A helical minibinder against an archaeal nuclease domain

The surface that the binder covers is a group of strands, bordered by a helix and several loops, where tyrosines and aliphatic side chains lie among charged ones. It belongs to an archaeal protein containing a Phage-Barnase-EndoU-ColicinE5/D-RelE like nuclease 3 domain. All structures and binding effects described here are computed predictions, not experimental measurements.

Target sequence: MNKNSRKSERFTENSTKENLDFIFNDKLGRTLILPHERIKHIYKHPEMQNKLYLVEITIKETDFIEEDLNRSKIIYYYKYFKEYRRDVMVVVKINSHGKILTAYMVEK

Starting sequence of the 69-residue binder: MSEELFQRFLHQMRRVVRRLKREGVSGEEMRRILQKNYARFNEAQAIILGEPVPYDQADFDRAFRILYP

Computed backbone of the complex, before any changes:
Amino acid sequence: MNKNSRKSERFTENSTKENLDFIFNDKLGRTLILPHERIKHIYKHPEMQNKLYLVEITIKETDFIEEDLNRSKIIYYYKYFKEYRRDVMVVVKINSHGKILTAYMVEK
Amino acid sequence: MSEELFQRFLHQMRRVVRRLKREGVSGEEMRRILQKNYARFNEAQAIILGEPVPYDQADFDRAFRILYP
Repeated sequence: MNKNSRKSERFTENSTKENLDFIFNDKLGRTLILPHERIKHIYKHPEMQNKLYLVEITIKETDFIEEDLNRSKIIYYYKYFKEYRRDVMVVVKINSHGKILTAYMVEK
Repeated sequence: MSEELFQRFLHQMRRVVRRLKREGVSGEEMRRILQKNYARFNEAQAIILGEPVPYDQADFDRAFRILYP
């Protein structure tokens, strides 16, 4: 969280277009990777355009985490955002670390 | 969609329906919102499965009757 307010290091839209992966740690210390190729899946949801910071916040300050009932390697992170009056849900596949597959806002 | 995905959708939407009811949403507005969520759910599950999960109106209608009787 050292640079969450756009400081000396640039974290902009251009960085997401330069094939860079993002790395986040959840509240329990688990490393989650957002591969660059997965950003296109997130951006298919219009409300998520240019809002990857919501993915980061959802992972780091999650309200609750839920395992898929049938696919034990799939987990869901949820956080409610008052600003949007909606939950953001992040879908993660767990192996040795977590891989973010997609994210979207649960619609209102 | 498979019965397993259907039950996952129901599970995921129960929280949404409770919140929307508390906010005064009902009727056709509730249906519209849940239809959008069904489409997004299918897209997410397609990513997880690596194969398409097509939108099926009959599946949605069945889910809606369960979620908002």

The binder's first helix runs past target Asn70, Glu66, Phe64 and Asp87 toward Lys108. Its second runs from target Lys108 and Glu107, across Tyr104, to Ile74, Val91 and Leu101. Each mutant is made from the running best and compared with it.

Swapping Leu49 to Phe, in the second helix, gives a predicted loss. Leucine only grazes target Arg71, whereas the ring rests against it, but binder Gln45 loses its hydrogen bond to target Tyr76. The added bulk may disturb a polar contact worth more than the new packing.

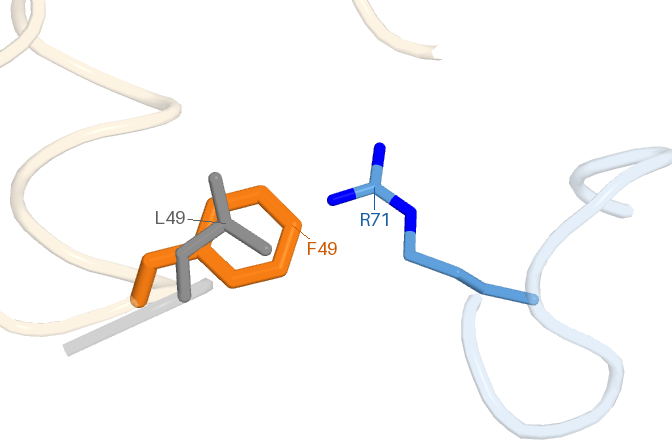
Leu49 to Phe beside target Arg71, with the old side chain gray, the new one orange and target residues blue. These views use one predicted model apiece and draw its polar contacts as dashes; some don't hold up in repeat predictions, and the text doesn't count them.

The Ile33 to Met mutant, also changed in the second helix, is a poorer predicted binder. Isoleucine lies against target Glu107 and Lys108, while methionine keeps only Lys108. Binder Lys36 and Asn37 also stop packing against Glu107, suggesting that the longer chain unsettles this stretch.

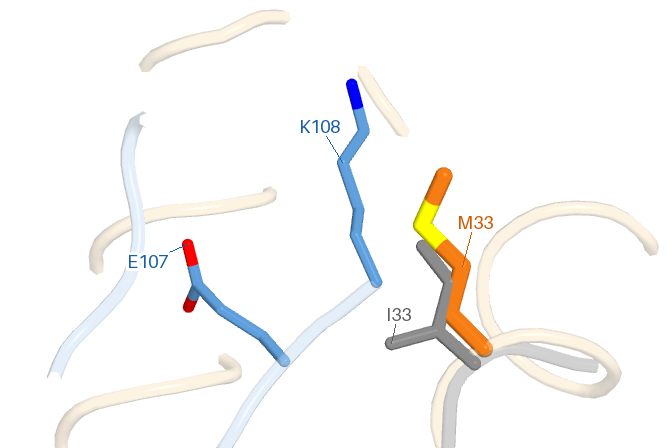
Ile33 to Met, with target Glu107 and Lys108.

Together, Glu3 to Pro and Arg40 to Leu are predicted to boost binding greatly, and this mutant becomes the running best. Position 3, at the start of the first helix, has no lasting target contact in either form. In the second helix, leucine gives up the arginine's salt bridges to target Glu47 and Glu107 but still packs against Tyr104 and Glu107. A nonpolar chain may suit the tyrosine ring, and proline often fits the first turn of a helix, but their contributions cannot be separated.

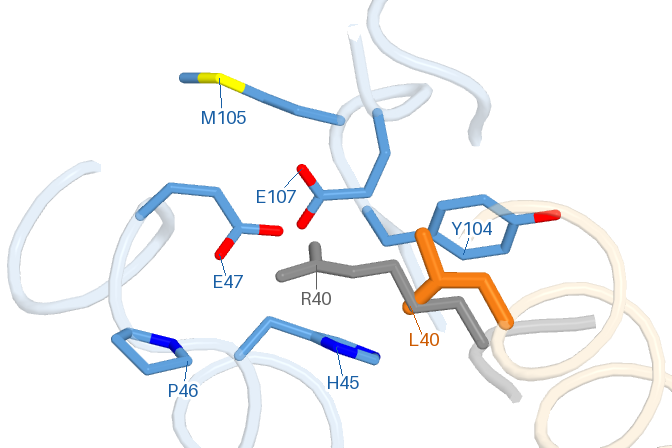
Arg40 to Leu, with target His45, Glu47, Tyr104 and Glu107.

Ile33 to Ala brings a predicted gain and is carried forward. In the design it is made from, isoleucine touches only target Lys108, and alanine preserves that contact. Taken with the methionine result, this suggests that a small side chain lets the helix settle more comfortably against the end of the target chain.

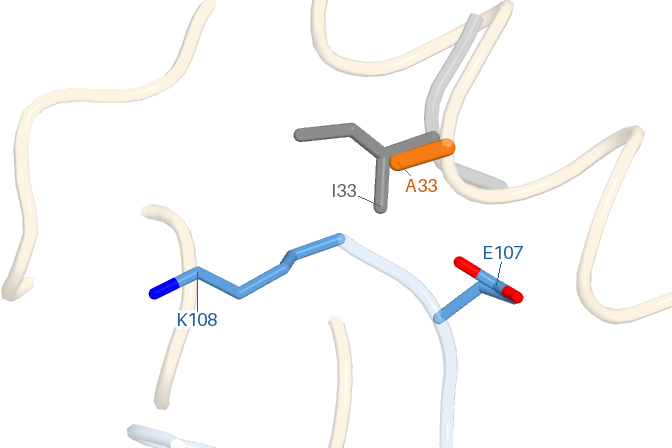
Ile33 to Ala, with target Glu107 and Lys108.

With Leu40 to Asn, the design is expected to be a much weaker binder. Asparagine still meets target Tyr104 but no longer Glu107, and a new salt bridge from binder Glu43 to target Lys44 does not compensate. A short, polar side chain probably covers this patch less well than leucine.

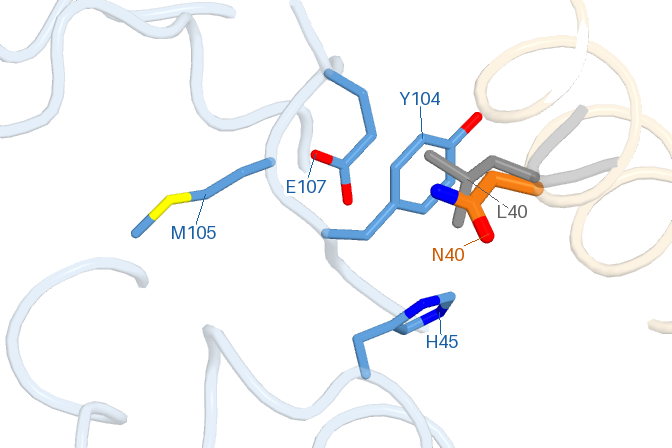
Leu40 to Asn, with target Tyr104 and Glu107.

Combining Glu4 to Ala with Ile48 to Met produces a large predicted loss. Before the swaps, Glu4 in the first helix lies against target Asn70, and Ile48 in the second against Arg71, Ile74 and Val91. The mutant cannot be placed on the target reliably, so its contacts offer no explanation and neither swap can be singled out.

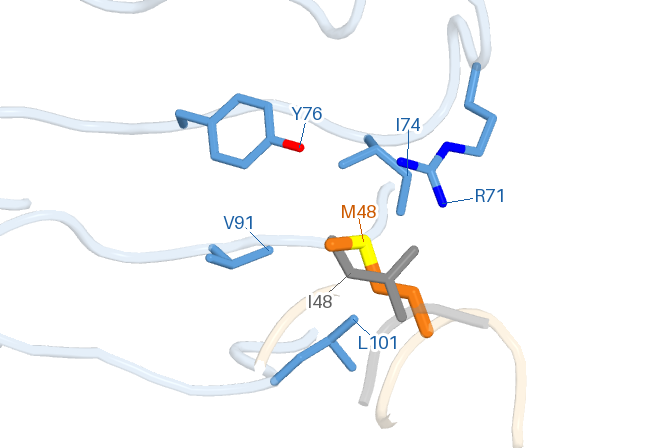
Ile48 to Met, with target Arg71, Ile74 and Val91.

Arg15 to Ser and Glu23 to Asp, both in the first helix, are together predicted to diminish binding. Arginine packs against target Phe64 and glutamate forms a salt bridge with Lys108, but neither replacement holds a contact. Aspartate retains the negative charge, so the problem at position 23 is probably reach, although the cost of each swap is unknown.

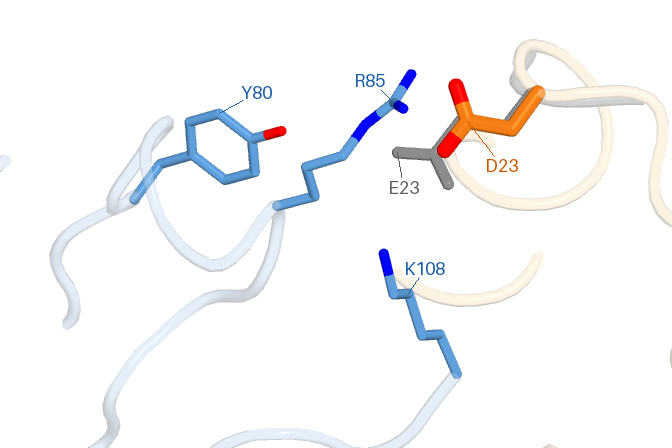
Glu23 to Asp, with target Tyr80, Arg85 and Lys108.

Phe41 to Ile, in the second helix, yields a poorer predicted binder. Either residue merely brushes target Tyr104, and the visible change lies elsewhere. Binder Arg8 leaves target Glu66, Tyr76 and Tyr78, pairs with Asp68 and comes close to the like charge of Arg71. The phenylalanine may help to position the binder's helices, making its role indirect.

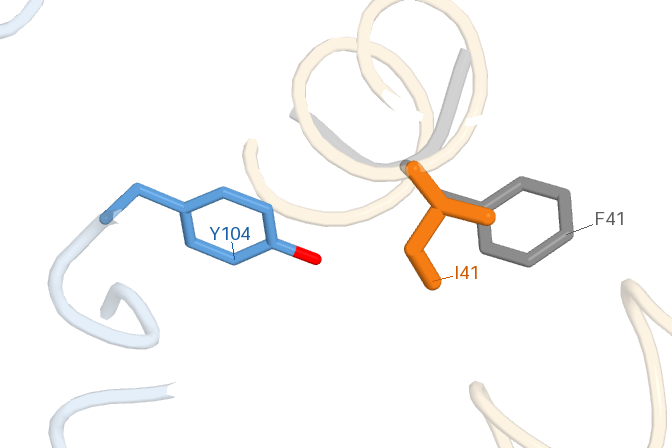
Phe41 to Ile, with target Tyr104.

The Arg8 to Gln mutant is expected to be a stronger binder and takes over as the running best. Arginine, in the first helix, forms a salt bridge with target Glu66, packs on Tyr76 and hydrogen bonds to Tyr78. Glutamine instead lies against Asp68 and hydrogen bonds to the backbone of Leu69. Binder His11 now meets Leu69 too, and the backbone of binder Glu4 bonds to Asn70, although binder Ile48 loses touch with Arg71. A closer fit to this target loop appears to outweigh the lost charge pair.

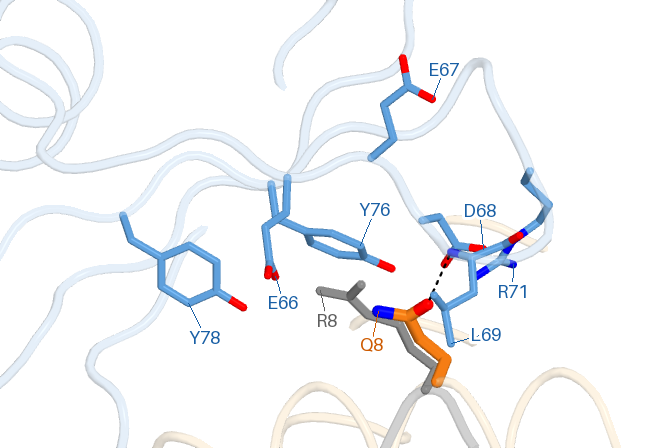
Arg8 to Gln, with target Glu66, Asp68, Leu69, Tyr76 and Tyr78.

Making Asn37 to His and Leu40 to His at once is predicted to diminish binding sharply. His37 keeps the asparagine's hydrogen bond to the backbone of target Glu107 and adds contact with Val106, while His40 adds target His45 to leucine's partners. However, binder Val16 loses target Val106, and binder Lys36 loses both its packing on Glu107 and its bond to the Lys108 backbone. The rings may crowd their neighbors off this segment.

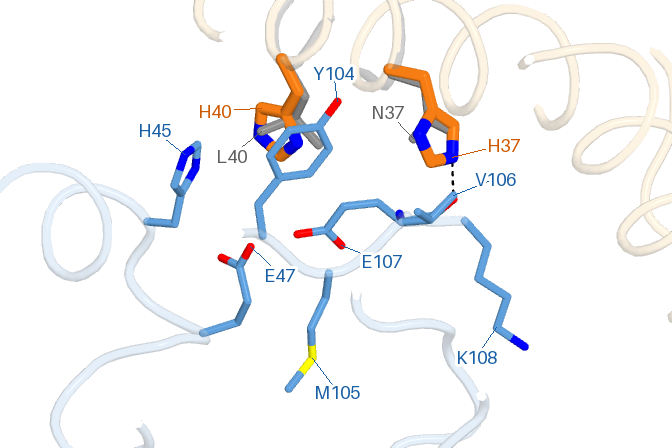
Asn37 to His and Leu40 to His, with target His45, Tyr104, Val106 and Glu107.

Gln7 to Arg, paired with Gln8 to Arg, results in a predicted loss. Position 7 gives up only a faint contact with target Leu69. Arg8 returns to target Glu66 and Tyr76, and the loop contacts that glutamine brought at binder positions 4, 8 and 11 disappear. This agrees with the earlier preference for glutamine, though Arg7 may contribute.

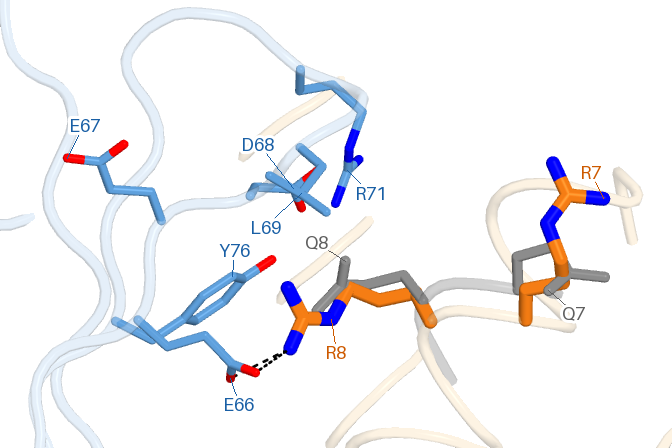
Gln7 to Arg and Gln8 to Arg, with target Glu66, Asp68, Leu69 and Tyr76.

A mutant carrying Asn37 to Asp and Leu40 to Arg is expected to be a weaker binder. Aspartate keeps the asparagine's contacts but sets a negative charge beside target Glu107. Arginine regains salt bridges to target Glu47 and Glu107 and bonds to the Met105 backbone, yet it also approaches the positive Arg86. Binder Ala33 and Lys36 lose their hold on target Lys108. Either repulsion could offset the new charge pairs.

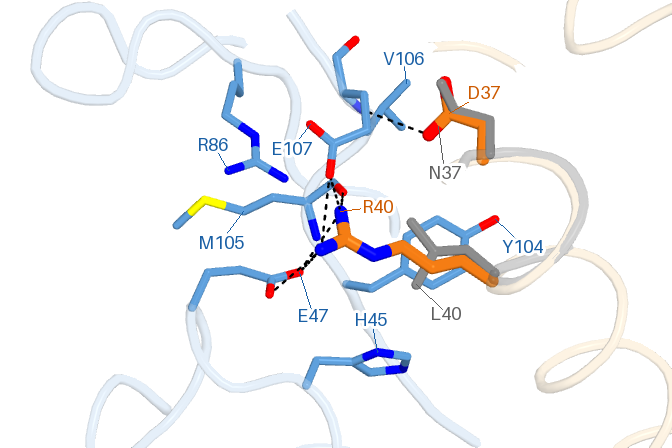
Asn37 to Asp and Leu40 to Arg, with target Glu47, Arg86, Tyr104 and Glu107.

Ile47 to Val leaves predicted binding essentially unchanged, and the running best keeps isoleucine. In the second helix, both residues sit against target His41, Leu101 and Thr102, and the mutant adds a contact between binder Ala44 and target Tyr104. This site seems to accept either branched, nonpolar side chain.

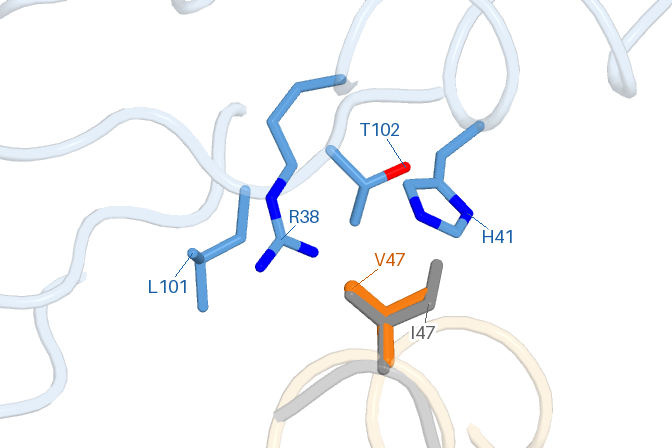
Ile47 to Val, with target His41, Leu101 and Thr102.

Asn37 to Lys makes a far poorer predicted binder. The hydrogen bond to the backbone of target Glu107 vanishes, and lysine only skims Met105, Val106 and Glu107, forming no salt bridge despite its charge. Binder Val16 and Arg19 pick up Glu107, while binder Ala33 and Lys36 lose their packing and Arg19 leaves target Tyr80. The backbone bond probably helps to hold this segment in place.

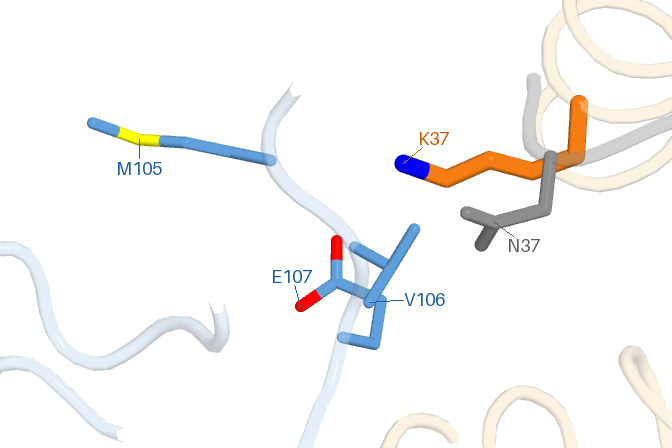
Asn37 to Lys, with target Met105, Val106 and Glu107.

Glu4 to Phe with Leu5 to Ile gives neither a clear predicted gain nor a loss, and is not kept. Phenylalanine preserves the packing and backbone hydrogen bond with target Asn70, as it can when the bond needs no particular side chain. Position 5 loses a marginal contact with target Arg71, and binder Val16 slips off Val106, at little net cost.

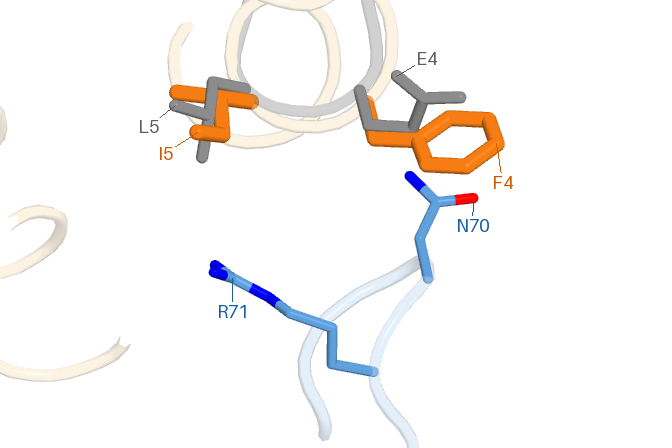
Glu4 to Phe and Leu5 to Ile, with target Asn70 and Arg71.

Glu4 to Ile and Gln7 to Lys are together predicted to leave binding about the same, so the running best stands. Isoleucine packs against target Asn70 without the backbone bond, and lysine, like glutamine, hardly reaches Leu69. These positions seem to tolerate quite different chemistry.

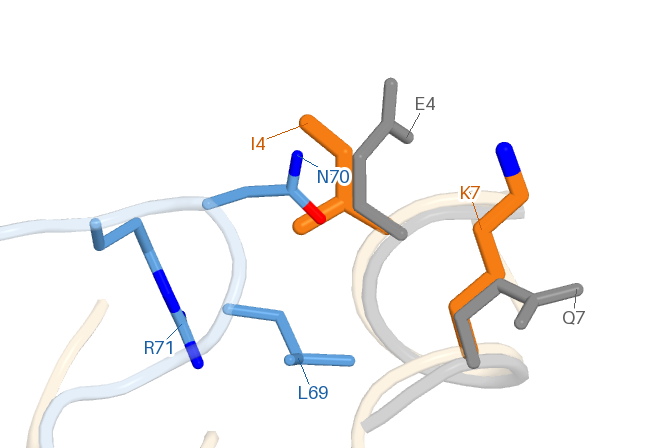
Glu4 to Ile and Gln7 to Lys, with target Leu69 and Asn70.

For Arg15 to Glu with Ile48 to Trp, the predicted loss is large. Glutamate abandons the arginine's packing on target Phe64 and its salt bridge to Asp87, whose charge it now shares. Tryptophan keeps target Ile74 and spreads to Arg71, Lys93 and Leu101, but leaves Val91. Binder Gln12 gains target Tyr76 while Arg19 loses Tyr80. Charge reversal, excess bulk or both could be responsible.

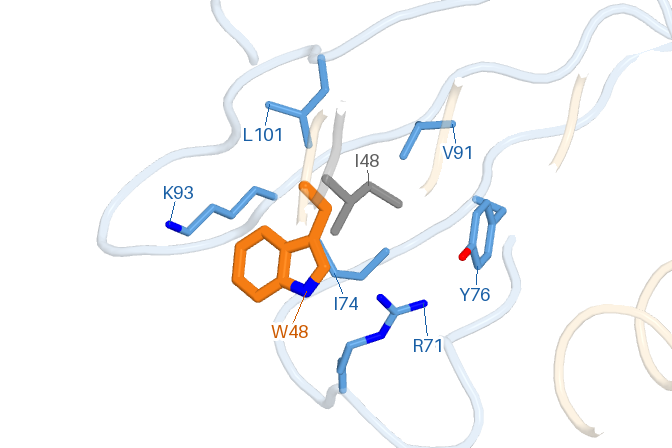
Ile48 to Trp, with target Arg71, Ile74, Val91, Lys93 and Leu101.

The best design overall carries Glu3 to Pro, Arg8 to Gln, Ile33 to Ala and Arg40 to Leu. It is a far better predicted binder than the starting design, and its interface is modelled with confidence.

Final sequence: MSPELFQQFLHQMRRVVRRLKREGVSGEEMRRALQKNYALFNEAQAIILGEPVPYDQADFDRAFRILYP

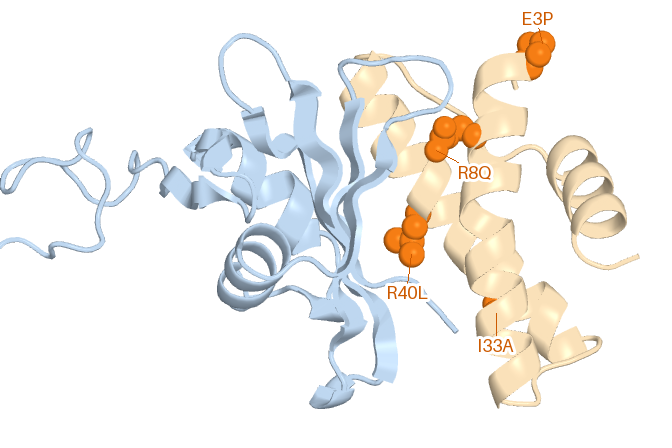
The final complex, with the target pale blue, the binder pale orange and side chains that differ from the start as orange spheres.

The predictions favor a binder that fits closely against the target's loops. On the second helix, they favor a small residue at position 33 beside target Lys108, asparagine at 37 to bond with the Glu107 backbone, and leucine at 40 against Tyr104. Phenylalanine is preferred at 41 and leucine at 49, while isoleucine or valine serves at 47 against target Leu101. On the first helix, they favor glutamine at 8 for target Asp68 and Leu69, whereas positions 4 and 7 appear more permissive.

With less certainty, because these positions change only in pairs, the predictions support keeping binder Arg15 for target Phe64 and Asp87, Glu23 for Lys108, and Ile48 for Ile74 and Val91. They argue against methionine at 33, lysine at 37 and a short polar residue at 40. They also caution against choosing a side chain for its salt bridges alone, since the best design does without those made by the original arginines at 8 and 40.